Designing a minibinder for bacterial GDP-mannose pyrophosphatase

How can a small protein cover a surface where greasy side chains lie among charged ones, mostly acidic? This site on bacterial GDP-mannose pyrophosphatase poses that problem, since burying hydrocarbon is favorable but stripping water from a charge is costly.

The target sequence is: MPRKPQHPECLSRRLSYQGRKFGFEVATLRLPNGVEGELETIRHPGGAMAVPVAADGRFVLVRQYRFPMGEWLLEFPAGTVEAGEAPEGTIRRELEEETGFRAHHWDFLGDFPLTPGYSDEYIHAYLARELEPLDDPPAQDDDEDLETVLLTGEELMAAARAGEADAKTLGGYLLVRGRLG

The 72-residue starting binder is: GYVYTADGVLMFDPNGKFTIAFQIYQAKLDYRLRASLAVETYKKTGDKEKLKKYLKWATKRFIKNMKRILAQ

Backbone model:
């Protein structure tokens, strides 16, 4: 039999901090070569994102302030999966809240890890089509007045090359390209 | 460098913020999209009250966007 790939062995782990959204964990590992080290991990409940496509083929994005970056970024709508919620349920709700649109057609695009070097966060990505403006969209008074932005794929890629878009947004765009046709 | 829409509107100023021209471009595009969807829905359903409601909502959103842009 061919030799199996080896991976680090977890000797111990401890939760150093538990926040509202995520936990900070430290593990002691033994590498295949016998060396011991520590690995820091952010435990995350997971995220869901929508790739919303308007009737004219433009994507619907939001402009979101990301405090750790100190920047406004272009992002596909997304939210943290809450306890007791399926990822599709999360993103159906988040799309309406963030954009004021309801989508009548949803396709699963895939799951992917986001930052596996330090977090176990997965993003569950969905294509959202047949957008309808809400009659009475959910109130997003003070902290959720997100600006929607309508971009072609070419405009999105140009903004991304300029450093204005985040990684999950690029991932969602790549997953959807062959599906739209 | 400089990033433009397909119609030649500059998207970002030197500080990485949306230009006023781009914000106005987006507000108009948002209105046109919502108005087009309202008309298309009316063609499928014949619901005049929903058409009026969606167009009123699109107009209200456009005014909100323009007020935000002009307050800069």
């Amino acid at each position: 039999m061919p030799r199996k790939p080896q991976h680090p062995e977890c000797l111990s782990r401890r939760l150093s901090y538990q926040g509202r959204k995520f936990g900070f964990e430290v593990a002691t590992l033994r590498l295949p070569n016998g060396v011991e080290g520590e690995l820091e991990t952010i435990r995350h409940p997971g995220g869901a994102m929508a790739v919303p496509v308007a009737a004219d083929g433009r994507f619907v994005l939001v402009r979101q302030y990301r405090f750790p970056m100190g920047e406004w970024l272009l992002e596909f709508p997304a939210g943290t999966v809450e306890a007791g919620e399926a990822p599709e349920g999360t993103i159906r709700r988040e799309l309406e809240e963030e954009t004021g649109f309801r989508a009548h057609h949803w396709d699963f695009l895939g799951d992917f890890p986001l930052t596996p070097g330090y977090s176990d966060e997965y993003i569950h990505a969905y294509l959202a089509r047949e957008l309808e403006p809400l009659d009475d969209p959910p109130a997003q008074d003070d902290d959720e007045d997100l600006e929607t932005v309508l971009l072609t794929g070419e405009e999105l890629m140009a903004a991304a090359r300029a450093g204005e878009a985040d990684a999950k947004t690029l991932g969602g765009y790549l997953l959807v390209r062959g599906r739209l046709g | 460098g400089y990033v433009y829409t397909a119609d030649g509107v500059l998207m970002f100023d030197p500080n990485g913020k949306f230009t006023i021209a781009f914000q106005i471009y987006q507000a108009k595009l948002d209105y046109r999209l919502r108005a087009s969807l309202a008309v298309e829905t009316y063609k499928k359903t014949g619901d005049k009250e929903k058409l009026k409601k969606y167009l009123k909502w699109a107009t209200k959103r456009f005014i909100k966007n323009m007020k935000r842009i002009l307050a800069q």

All structures and outcomes here are computed, and none has been checked by experiment. Each round mutates the reference, meaning the best binder so far, and only an improvement replaces it.

1. What happens to binding with lysine in place of Phe18, methionine in place of Arg34 and phenylalanine in place of Leu37? Predicted binding is roughly unchanged, so the reference stays. Loop residue 18 gives up packing against target Arg63, Leu74 and Val149 but hydrogen-bonds to the Thr148 backbone. In the first helix, residue 34 moves from target Phe101 to Pro133, while Phe37 adds Leu131 and Glu132. The pose shifts, and gains may offset losses.

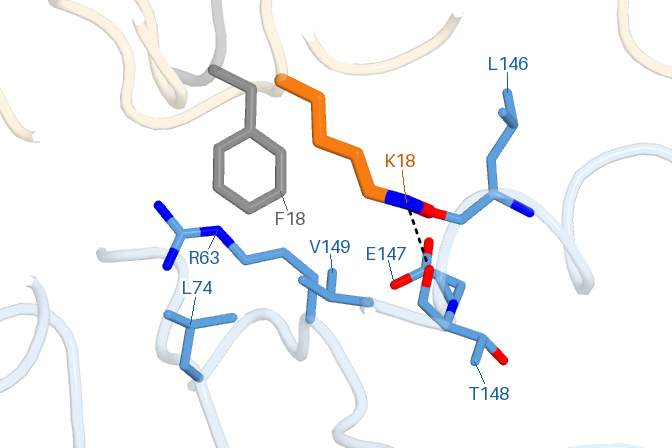
Lysine in place of Phe18 near target Arg63, Leu74 and Glu147, with the old side chain gray, the new one orange and target residues blue. Only one of the repeated predictions is pictured each time, with dashes for its possible hydrogen bonds; the text follows the consensus of the predictions, so the two can differ.

2. Does a variant with tyrosine in place of Phe18, arginine in place of Leu33 and alanine in place of Arg61 at least match the reference? No, it is predicted to fall far short, and cannot be placed reliably on the target. Leu33 normally rests against target Ala54 and Leu150, where a charge may fit badly, but any of the mutations could contribute.

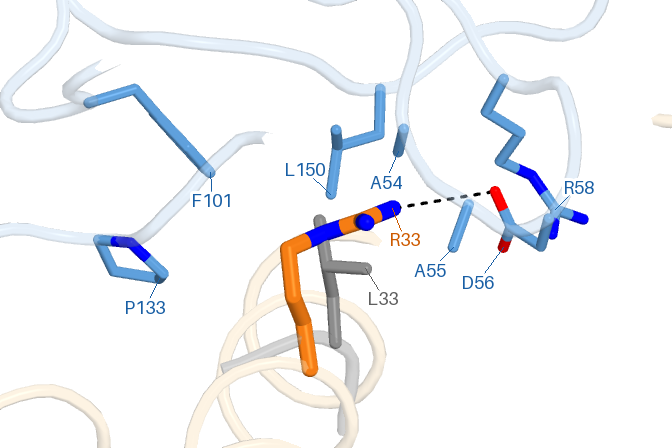
Arginine in place of Leu33, near target Ala54, Arg58 and Leu150.

3. Do arginine in place of Lys17, arginine in place of Lys53 and phenylalanine in place of Tyr54 reduce affinity? No, modelled affinity stays about level. In the second helix, removing the Tyr54 hydroxyl costs hydrogen bonds to target Glu132 and Asp135. Salt bridges to those acids, from binder Lys50 and Arg53 respectively, may compensate. Residue 17 still only grazes target Arg63.

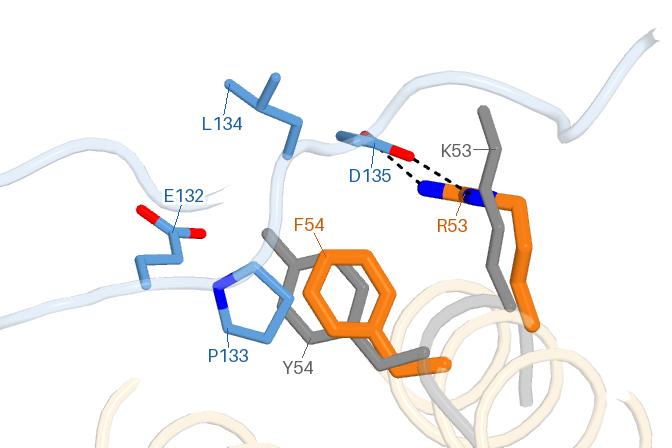
Phenylalanine in place of Tyr54 and arginine in place of Lys53, near target Glu132 and Asp135.

4. Is it true that a variant with tyrosine in place of Asn15 binds about as well as the reference? True, the predictions are about equal. Neither side chain at this loop position makes lasting contact with the target.

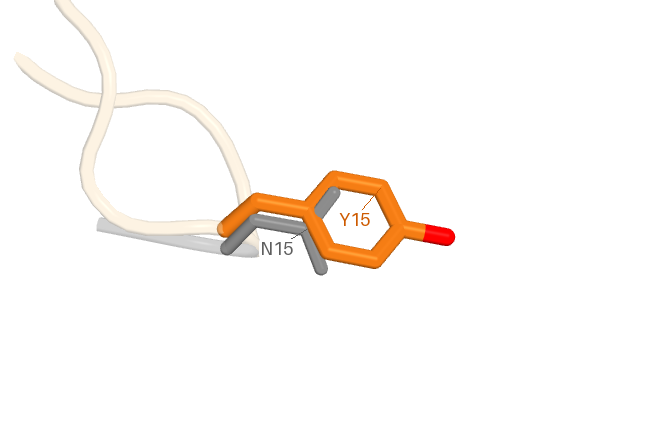
Tyrosine in place of Asn15, with no target residue close enough to draw.

5. Does lysine in place of Leu33 make a poorer binder? Yes, it is predicted to be poorer. Lysine keeps the packing against target Ala54 and Leu150 and adds a salt bridge to Asp56, but its positive charge lands near target Arg58. Repulsion and the cost of partly burying a charge probably outweigh the new bridge.

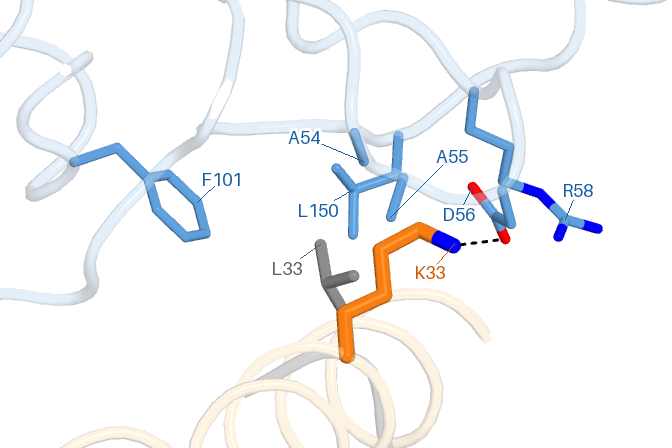
Lysine in place of Leu33, near target Ala54, Asp56, Arg58 and Leu150.

6. Do glutamate in place of Lys28, isoleucine in place of Thr41 and arginine in place of Asn65 compromise binding? No, they strengthen predicted binding, and this variant becomes the reference. None of the old residues held steadily to the target, nor does Glu28. Ile41 now leans on target Glu132, while Arg65, in the second helix, forms a salt bridge with target Glu147 and a hydrogen bond to the Thr148 backbone. This round alone cannot divide the credit.

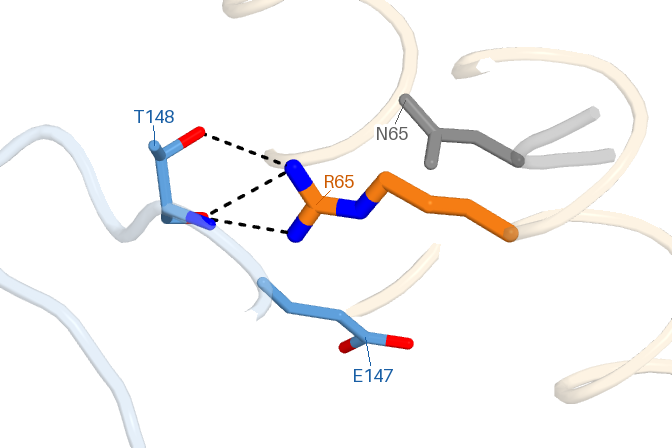
Arginine in place of Asn65, near target Glu147 and Thr148.

7. What happens with glutamine in place of Arg34, leucine in place of Lys50 and proline in place of Lys60? Predicted binding gets far weaker, and no dependable pose emerges. In the reference, Arg34 contacts target Thr99 and Phe101, and Lys50 pairs with target Asp135. Losing these could hurt, as could a helix-breaking proline in the second helix.

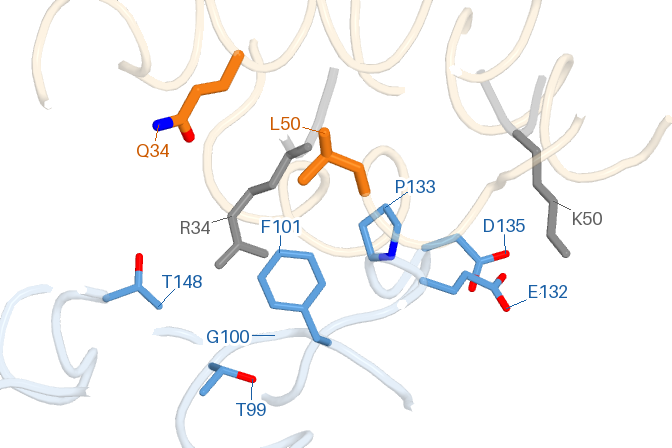
Glutamine in place of Arg34 and leucine in place of Lys50, overlaid on the reference pose near target Phe101 and Asp135.

8. Is a binder with arginine in place of Trp57 at least as good as the reference? No, it is predicted to fall short. Tryptophan in the second helix lies against target Pro137, whereas arginine hydrogen-bonds to the backbone of target Leu134 and Asp135. Aromatic rings pack well on proline, and the polar bonds apparently cannot replace that fit.

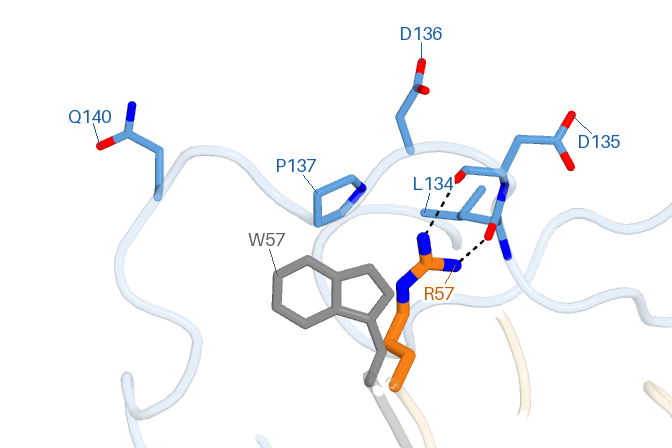
Arginine in place of Trp57, near target Leu134, Asp135 and Pro137.

9. Does tyrosine in place of Met11 reduce affinity? Yes, computed affinity drops. This loop residue still meets target Glu155, adding a hydrogen bond to its backbone and packing against Leu151. However, binder Thr5 loses target Glu155 and binder Phe12 loses target Ala159, suggesting that the rigid ring displaces its neighbors.

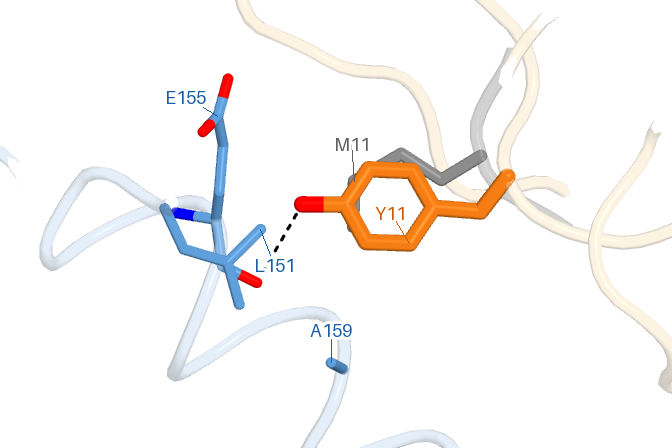
Tyrosine in place of Met11, near target Leu151, Glu155 and Ala159.

10. With isoleucine in place of Val39, variant and reference bind about equally: true or false? True, as modelled. This position in the first helix has no persistent target contact with either side chain.

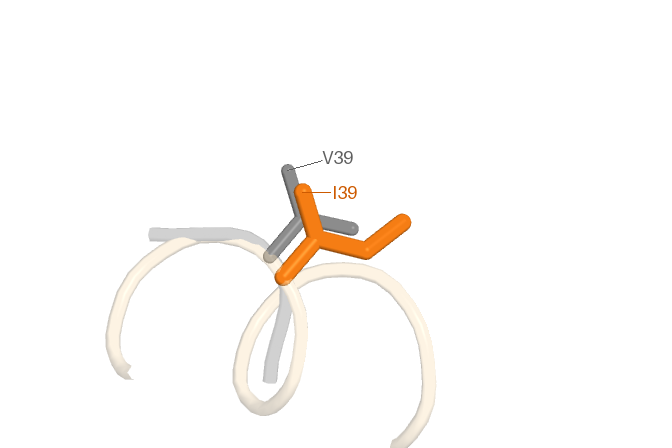
Isoleucine in place of Val39, with no target residue near enough to show.

11. Is the variant with asparagine in place of Arg65 a poorer binder? Yes, it is expected to bind less well. The shorter, neutral side chain loses both target Glu147 and the Thr148 backbone. This reversal isolates one mutation from round 6 and supports a role for Arg65 in that gain.

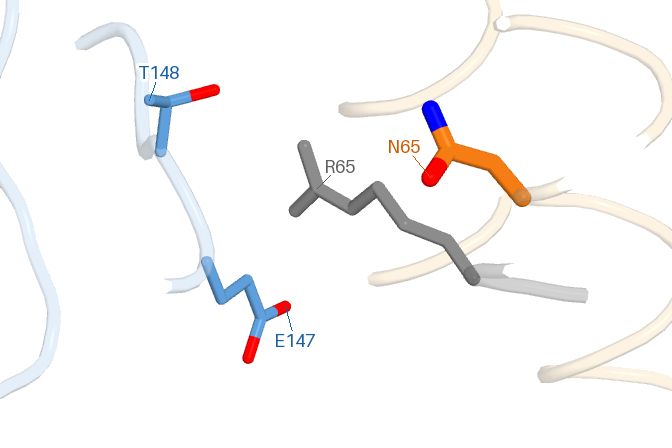
Asparagine in place of Arg65, with target Glu147 and Thr148.

12. Is binding compromised by phenylalanine in place of Met11, tyrosine in place of Arg34 and serine in place of Arg68? Yes, predicted binding suffers badly. The new rings add packing against target Leu151 and Pro133, but residue 34 loses its hydrogen bond to target Thr99. Binder positions 65 and 68 both lose salt bridges to target Glu147, a plausible cause that this combination cannot isolate.

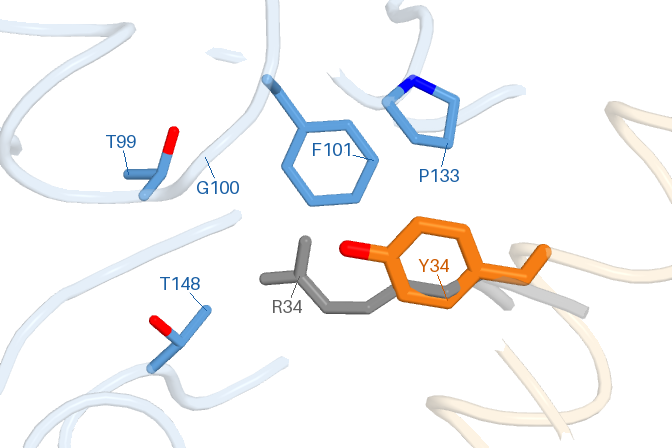
Tyrosine in place of Arg34, near target Thr99, Phe101 and Pro133.

13. What happens if we go with isoleucine in place of Phe18? Very little changes in predicted binding. Isoleucine keeps contact with target Arg63 and lets go of Leu74. As in round 1, the ring here seems dispensable.

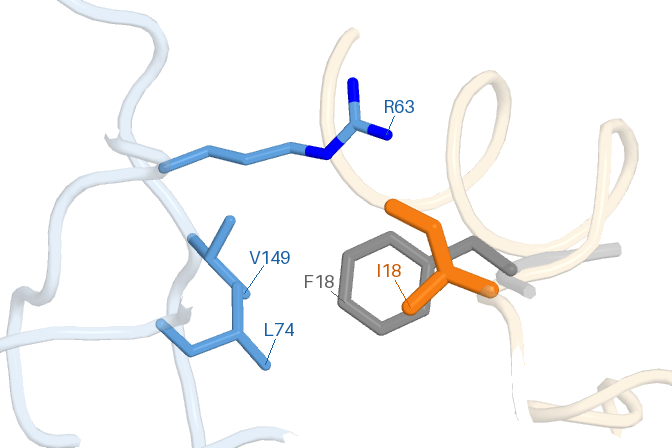
Isoleucine in place of Phe18, near target Arg63, Leu74 and Val149.

14. Does a variant with lysine in place of Phe12, tyrosine in place of Phe18 and leucine in place of Arg34 clear the bar set by the reference? No, its predicted binding falls far below. Loop residue 12 trades nonpolar packing against target Ala159 and Ala162 for a salt bridge to Glu164. Residue 18 loses target Leu74, and residue 34 loses the target's Thr99 backbone. The lost packing may matter, though no single mutation can be blamed.

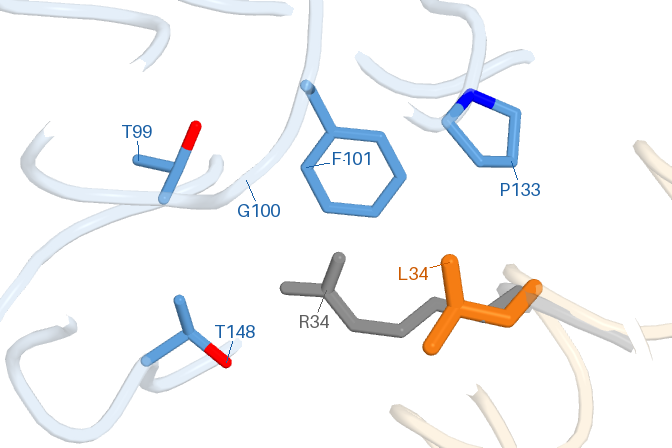
Leucine in place of Arg34, near target Thr99, Phe101 and Pro133.

15. Does lysine in place of Ile41 reduce affinity? No, it raises predicted affinity, and the variant becomes the reference. From the first helix, lysine still packs against target Glu132, and adds salt bridges to Glu132 and Asp135 and a hydrogen bond to the Pro133 backbone. Its long stem and positive tip appear to suit this acidic patch, even though binder Tyr54 loses contacts there.

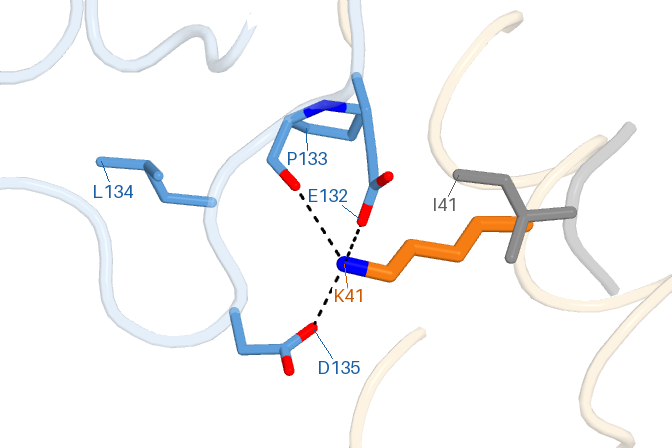
Lysine in place of Ile41, near target Glu132, Pro133 and Asp135.

The best design overall comes from round 15 and is predicted to bind far better than the start, with a confidently modelled interface. It carries glutamate in place of Lys28, lysine in place of Thr41 and arginine in place of Asn65.

Its sequence is: GYVYTADGVLMFDPNGKFTIAFQIYQAELDYRLRASLAVEKYKKTGDKEKLKKYLKWATKRFIKRMKRILAQ

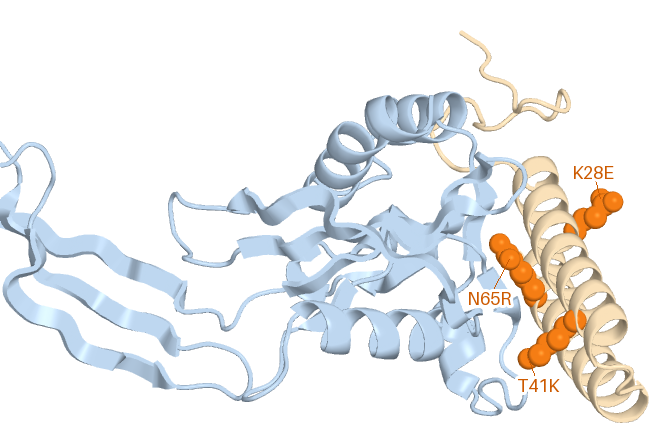
The final complex, with the target pale blue, the binder pale orange and side chains that differ from the start as orange spheres.

What does this target want from a binder? The predictions favor long, positive side chains facing its acids: binder Lys41 at target Glu132 and Asp135, and binder Arg65 at target Glu147. They also favor keeping the nonpolar contacts of Leu33 with target Ala54 and Leu150 and of Trp57 with target Pro137, along with flexible Met11 beside target Glu155. Binder Phe12, Lys50 and Arg68 look worth keeping, though they are only mutated in combination. Binder positions 15, 18 and 39 accept some change without benefit.

The predictions argue against a positive charge at binder position 33, near target Arg58, against an aromatic ring at position 11 and, less certainly, against proline in the second helix. A new salt bridge or hydrogen bond may not pay if it disturbs good packing or brings like charges together.